# Nanobody variants against 3-hydroxyacyl-[acyl-carrier-protein] dehydratase

Target, 3-hydroxyacyl-[acyl-carrier-protein] dehydratase: MRLEYFDIIDSVDVFDLEKGHVEATSTIPDESPVFEGHFPGYPIMPGVLLLEMMNHTAGYLLLGMNNFGRLPFFAGAKKVKIRSFALPGMVMKSTCDLVHDGSGFSITRNSIHIDGKLIADAELTMMLMDFPSPELPVLVRERARRHGVEMGMMS

Starting nanobody, numbered sequentially along the chain: ELQLVESGGGLVQAGGSLTVSCAASGFIATALISGWSRQAPGKERELVAAIDVFGEIAYADTVKGRFTISRDNAKNTLYLQMNSLKPEDTAMYYCAKYVPFGIFSVTYWGQGTQVTVSG

Structure prediction before any mutation:
Amino acid sequence: MRLEYFDIIDSVDVFDLEKGHVEATSTIPDESPVFEGHFPGYPIMPGVLLLEMMNHTAGYLLLGMNNFGRLPFFAGAKKVKIRSFALPGMVMKSTCDLVHDGSGFSITRNSIHIDGKLIADAELTMMLMDFPSPELPVLVRERARRHGVEMGMMS
Amino acid sequence: ELQLVESGGGLVQAGGSLTVSCAASGFIATALISGWSRQAPGKERELVAAIDVFGEIAYADTVKGRFTISRDNAKNTLYLQMNSLKPEDTAMYYCAKYVPFGIFSVTYWGQGTQVTVSG
């Protein structure tokens, strides 16, 4: 079995649970197998990977809001707009704001800027599930630490 | 839990056509990317075709113009139509779905269906 494991966030720069707000940064790599197919001779970050950046940013917000006790997962996106190309070497600033926190699901507003220019935005629906194994909360905490997130005790 | 089951493989003559399918069952989160990979004996697994949540499609150069990926979201089924088959298309064909879970993602794989092209 091959595990496709994409660590898309470099750092979490703002982690404000009181305001329901997270900001993250990532640099688009100069080389990737993704760019060989999209597009030969003209590498462009695929829109689905911009959405994945937004998902991970929202994932941090929801993990923080539930004290890393439950696992958020992507359930859908609306109002997705890709306004400009994201190219190798560019620095993405990803912002997530909580819109709605309901029974078992949350809605966030997400955007990506490069050099202050809005390049993509979407509204995400995220749901919560129990962690499927005891090892996964440990992995989630370690990744959060690498990205600069300070977290409380997990029950 | 998401389970992927491929079907439709078999023996076909060169120049022929075959459709393989992948049925998903169990709990299904929204996949960002669904696709087909293949592995021939003694070779590494390679991407054949992928379709993302926006409907954007990518094909390996070796199959472009001959293979068509499609999906039926209502039936949770992914398809690969293979035309103008060649002996070098002989491989185990695997369905895959890339699913985000918070700050990481998991690729789910099926068990594969064998396609053998003779001649």

Every structure and every effect on binding described here comes from computation, not experiment.

## 1. L32K

Upon L32K, the complex is predicted to form far less readily. In the starting design, this CDR1 leucine rests against target V48, L51, E52 and F74, whereas the lysine variant cannot be placed reliably. Burying a charge among mostly nonpolar neighbours probably costs more than target E52 could repay. The starting design remains the parent sequence.

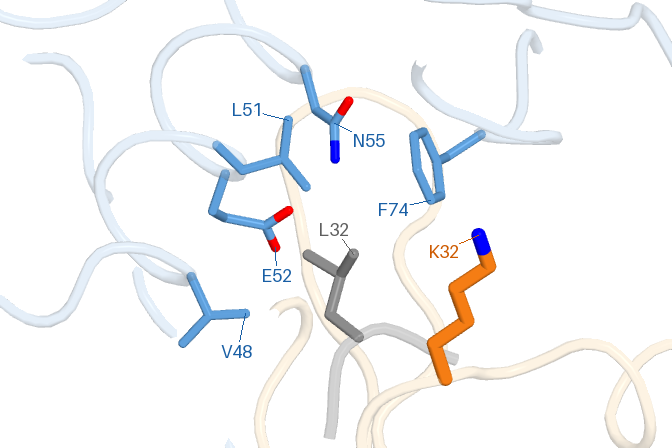
L32K laid onto the parent's pose, with the old side chain in gray, the new one in orange, and target V48, L51, E52, N55 and F74 in blue. Each close-up shows one of several predicted models, with close polar atoms joined by dashes; a bond that most other predictions lack is treated as absent in the text.

## 2. F101W and S105Y

Where F101W and S105Y are made in CDR3, predicted affinity falls. In the parent sequence, F101 lies against target strand residues L71 and F73, and S105 hydrogen-bonds to target E52. Either larger side chain could crowd its site, but the variant's binding mode is too uncertain to tell. Neither mutation is kept.

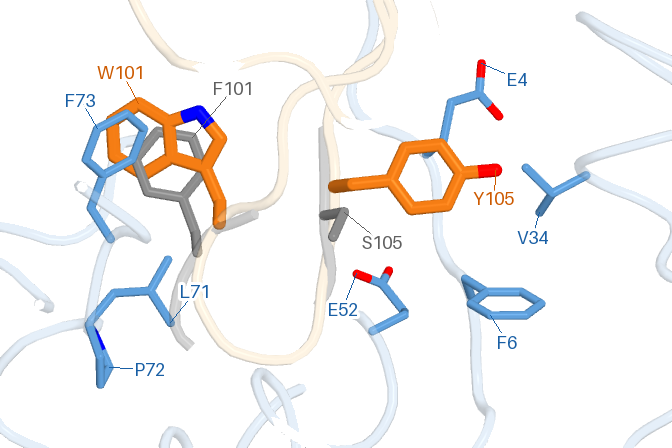
S105Y and F101W with target E4, F6, V34, E52, L71, P72 and F73.

## 3. L32S and F104M

L32S with F104M renders the binder far less potent in modelled binding, and the pair is dropped. No dependable geometry emerges. Serine would leave much of the space beside target V48, L51 and F74 unfilled, a plausible cause. Methionine may also contribute, since it replaces a CDR3 ring that touches target L71 and V140.

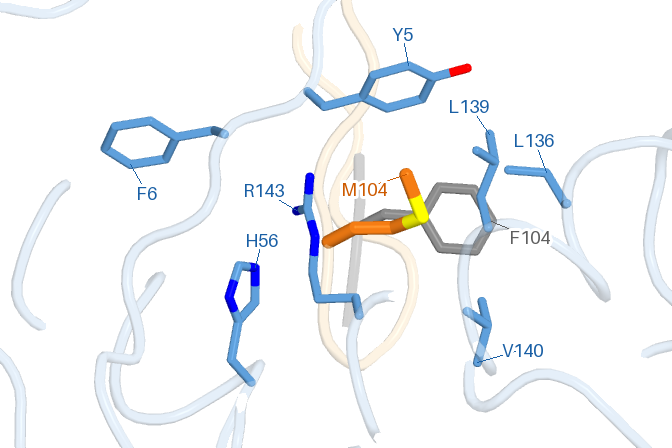
F104M with target Y5, F6, H56, L136, L139, V140 and R143.

## 4. I103L and F104Y

The binder with I103L and F104Y is expected to bind less avidly than the parent sequence, which is retained. Binder I103 nestles among target helix residues G59, Y60, L63, V140 and R143, while its backbone hydrogen-bonds to H56 and R143. Leucine changes the branching there, and tyrosine adds a hydroxyl near target L71 and V140. Either might disturb the fit, though the variant's contacts are unresolved.

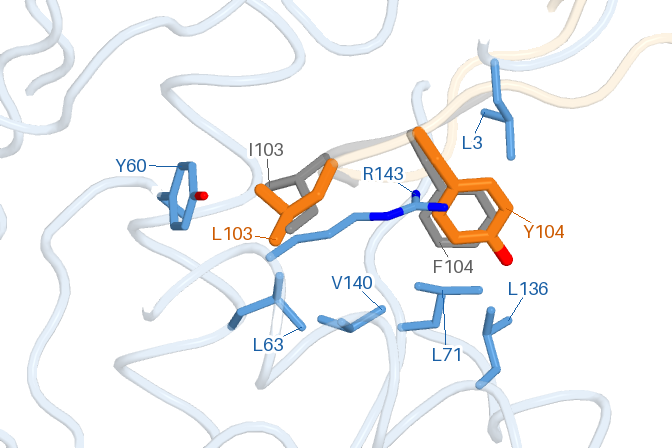
I103L and F104Y with target L3, Y60, L63, L71, L136, V140 and R143.

## 5. F54Y and S105N

Seemingly, the variant with F54Y and S105N has far lower computed affinity than the parent sequence. F54, in CDR2, covers a nonpolar patch of target G47, V48, L51 and V80, where a hydroxyl may lack a partner. Asparagine may also be too long to reproduce the hydrogen bond from binder S105 to target E52. Without a trustworthy model these remain guesses, and both mutations are discarded.

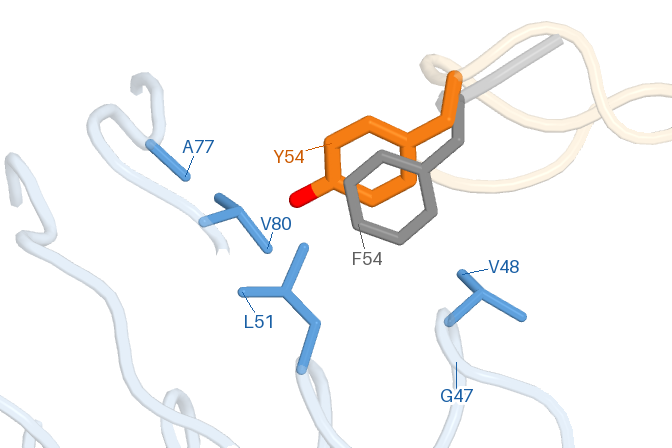
F54Y laid onto the parent's pose, with target G47, V48, L51, A77 and V80.

## 6. T30Y

Upon T30Y, the complex is predicted to form about as readily. The CDR1 threonine touches target F74 and A75 and hydrogen-bonds to the A75 backbone, while tyrosine keeps only the packing against A75. That hydrogen bond appears dispensable here, or the larger ring offsets its loss. The parent sequence keeps T30.

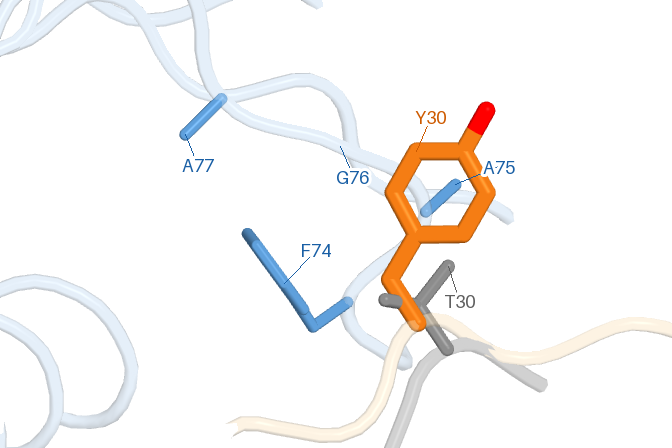
T30Y with target F74, A75, G76 and A77.

## 7. F104V

Where F104V is made, predicted affinity climbs sharply. This CDR3 position trades contact with target L71 and V140 for L139 and R143. Elsewhere, binder T30 gains a main-chain hydrogen bond with target F74. A compact, branched side chain may let the loops settle closer to the target than the bulky ring allows. This variant becomes the parent sequence.

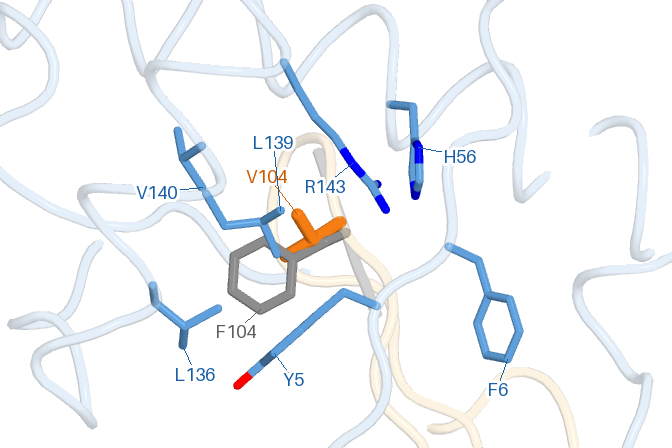
F104V with target Y5, F6, H56, L136, L139, V140 and R143.

## 8. T30N and G102R

T30N with G102R is predicted to render the binder far less potent at binding, so neither is adopted. In the parent sequence, T30 and G102 pair backbone to backbone with target strand residues F74 and P72, respectively. The variant has no well-defined placement. Since position 30 tolerates tyrosine in variant 6, suspicion falls more on arginine crowding the glycine's close approach, but neither mutation is tested alone.

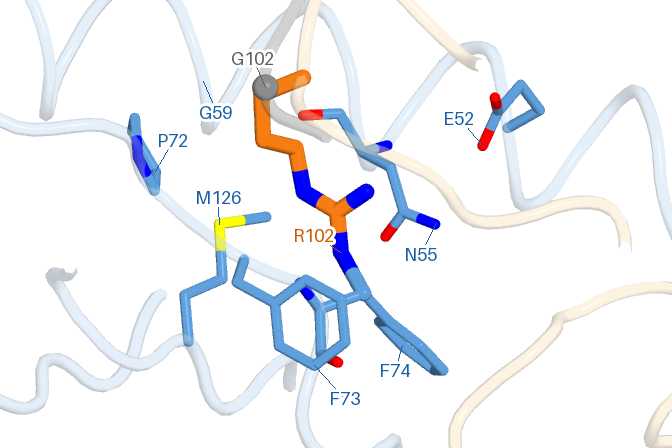
G102R with target E52, N55, G59, P72, F73, F74 and M126.

## 9. I33L and A58N

The binder with I33L and A58N is expected to bind more avidly than the parent sequence. In CDR1, I33 touches target F35, F39, Y42 and V48, of which leucine retains F39 and Y42. In CDR2, position 58 meets target Y42 both before and after. Binder L32 also loses contact with target V48, and binder E56 with target M45. These contacts do not explain the gain, and the mutations are carried forward as a pair.

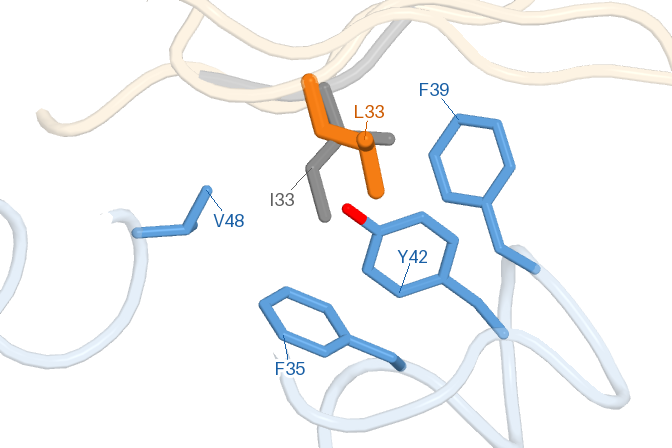
I33L with target F35, F39, Y42 and V48.

## 10. Y98I and G102F

The variant with Y98I and G102F appears, by computation, to have far lower affinity than the parent sequence. Y98, in CDR3, lies against target E4, V34, F35 and E52 and hydrogen-bonds to E52, which an isoleucine side chain cannot do. Phenylalanine adds bulk where binder G102 pairs with target P72. Either could explain why no convincing complex emerges, and both are set aside.

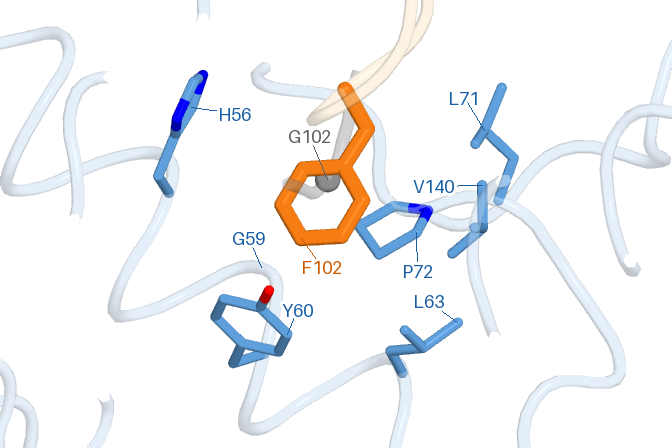
G102F with target H56, G59, Y60, L63, L71, P72 and V140.

## 11. F101I and T107M

Upon F101I and T107M, both in CDR3, the complex is predicted to form more readily. Isoleucine keeps the ring's contacts with target L71 and F73 but gives up M129. Methionine sheds the threonine's hydrogen bonds to target R2 and E4, stays against H38 and reaches F39.

Elsewhere, binder V53, Y98 and I103 gain packing against target L51, F6 and A144, respectively. Binder Y98 and S105 lose their links to target E4, and binder I103 loses its backbone hydrogen bond to target R143. The added nonpolar packing may outweigh these losses, though neither mutation can be credited alone. Both enter the parent sequence.

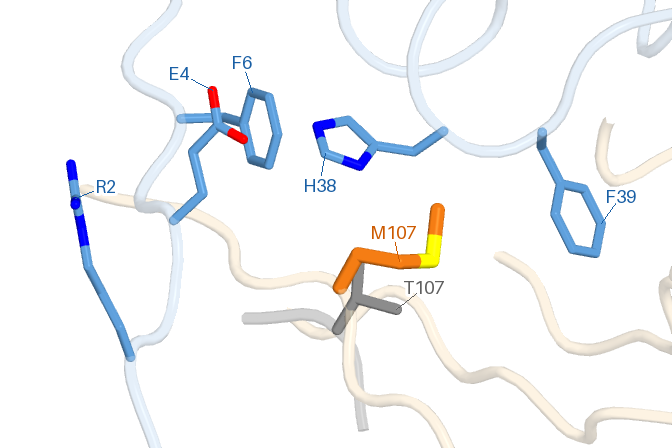
T107M with target R2, E4, F6, H38 and F39.

## 12. V53L and F54Y

Where V53L and F54Y are made in CDR2, modelled affinity declines. Position 53 shifts from target L51 to F74, and position 54 keeps target G47, L51 and V80 but loses V48 and I82. Binder A29 and D52 also part from target F73 and V48, respectively. The loop seems to sit less snugly on its nonpolar patch, and the parent sequence stands.

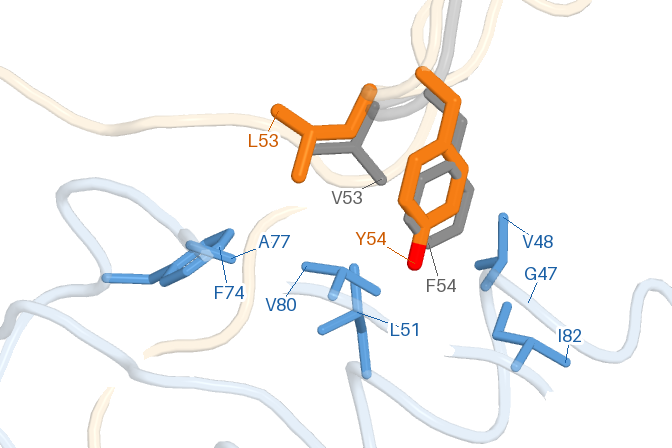
F54Y and V53L with target G47, V48, L51, F74, A77, V80 and I82.

## 13. L32V and S105V

L32V with S105V renders the binder far less potent in predicted binding, and neither is kept. How the variant would sit is unclear. In the parent sequence, L32 reaches target L51, E52 and F74, perhaps too far for valine. Binder S105 hydrogen-bonds to target E52 and H56 through its hydroxyl, and to F6 and H56 through its backbone. Valine removes that hydroxyl and may crowd the remaining bonds.

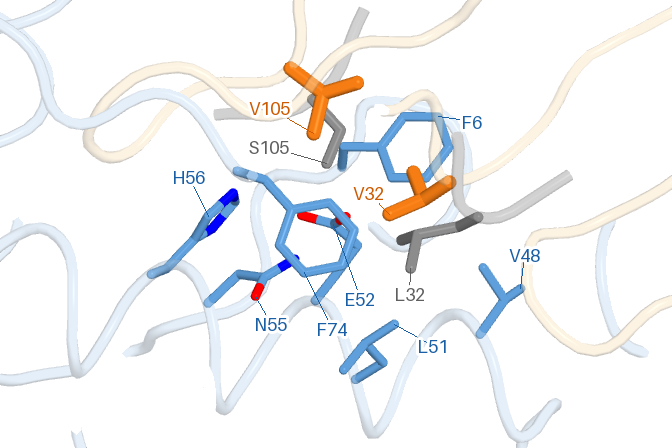
L32V and S105V with target F6, V48, L51, E52, N55, H56 and F74.

## 14. V53A and S105D

The binder with V53A and S105D is expected to bind far less avidly than the parent sequence, which is retained. Alanine only grazes target L51, where valine packs against it. Aspartate keeps a hydrogen bond to target H56 but puts a negative charge beside target E52, formerly a hydrogen-bond partner. Binder A29 and Y98 lose contact with target F73 and V34, respectively, and binder V104 loses its backbone bond to target H56. Charge repulsion is a likely contributor, though it is not separated from the effect of V53A.

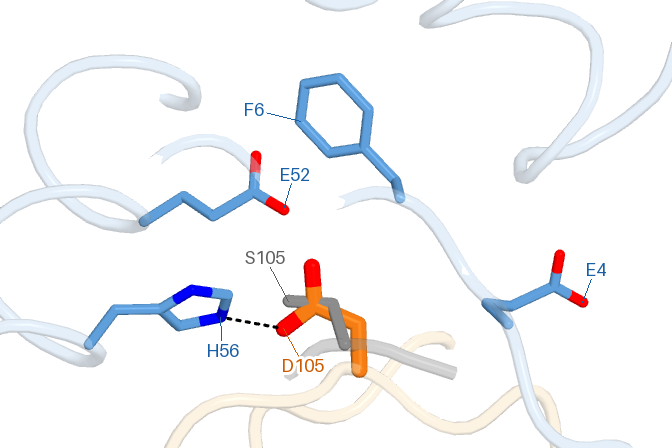
S105D with target E4, F6, E52 and H56.

## 15. F54L

Seemingly, the F54L variant's computed affinity is about the same as that of the parent sequence. Leucine holds target G47 and L51 but no longer reaches V48, V80 or I82. Binder E56 regains target M45, while binder V53 and I103 lose target L51 and A144, respectively. The thinner packing does not explain the unchanged result, although a nonpolar side chain may simply suffice here. F54 stays.

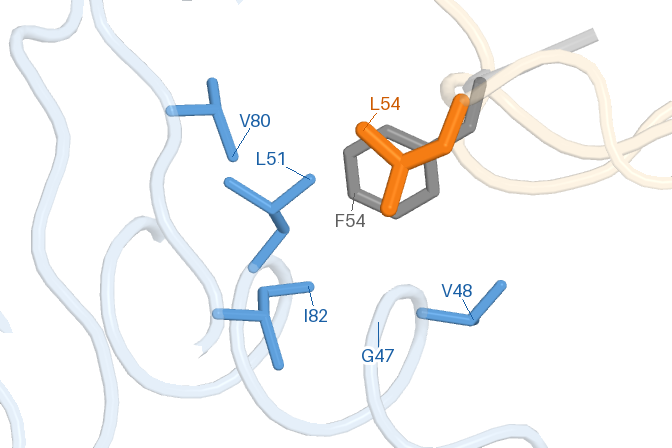
F54L with target G47, V48, L51, V80 and I82.

## The resulting design

The best design overall is variant 11, which carries I33L, A58N, F101I, F104V and T107M. It is predicted to bind far better than the start, and its interface is modelled with confidence.

Its sequence: ELQLVESGGGLVQAGGSLTVSCAASGFIATALLSGWSRQAPGKERELVAAIDVFGEINYADTVKGRFTISRDNAKNTLYLQMNSLKPEDTAMYYCAKYVPIGIVSVMYWGQGTQVTVSG

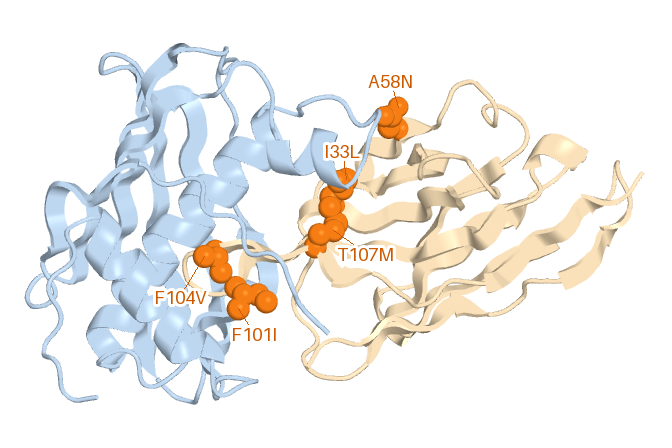
The whole final complex, with the target in pale blue, the binder in pale orange and the side chains that differ from the start as orange spheres.

## What this target wants from a binder

The predictions favor a CDR3 that combines backbone hydrogen bonds with compact nonpolar side chains. Binder G102 pairs with target P72, I101 covers target L71 and F73, and I103 fits among the helix residues around target Y60 and V140. Valine in place of phenylalanine at binder position 104 is the only gain traced to a single mutation. In the final model it touches target Y5, and its backbone bonds to target H56.

At the polar centre, the models favor uncharged hydrogen-bond donors, with binder Y98 and S105 both engaging target E52. Around it they favor hydrophobic cover: binder L32 on target L51 and F74, binder V53 and F54 around target L51, and binder L33 and M107 against target F39. The binder tolerates tyrosine at position 30 and leucine at 54.

The predictions argue most directly against lysine at binder position 32. On the weaker evidence of paired mutations, they also disfavor shortening L32, adding bulk at G102, replacing Y98 with isoleucine, placing tyrosine at 54, and exchanging S105 for a larger, nonpolar or acidic residue.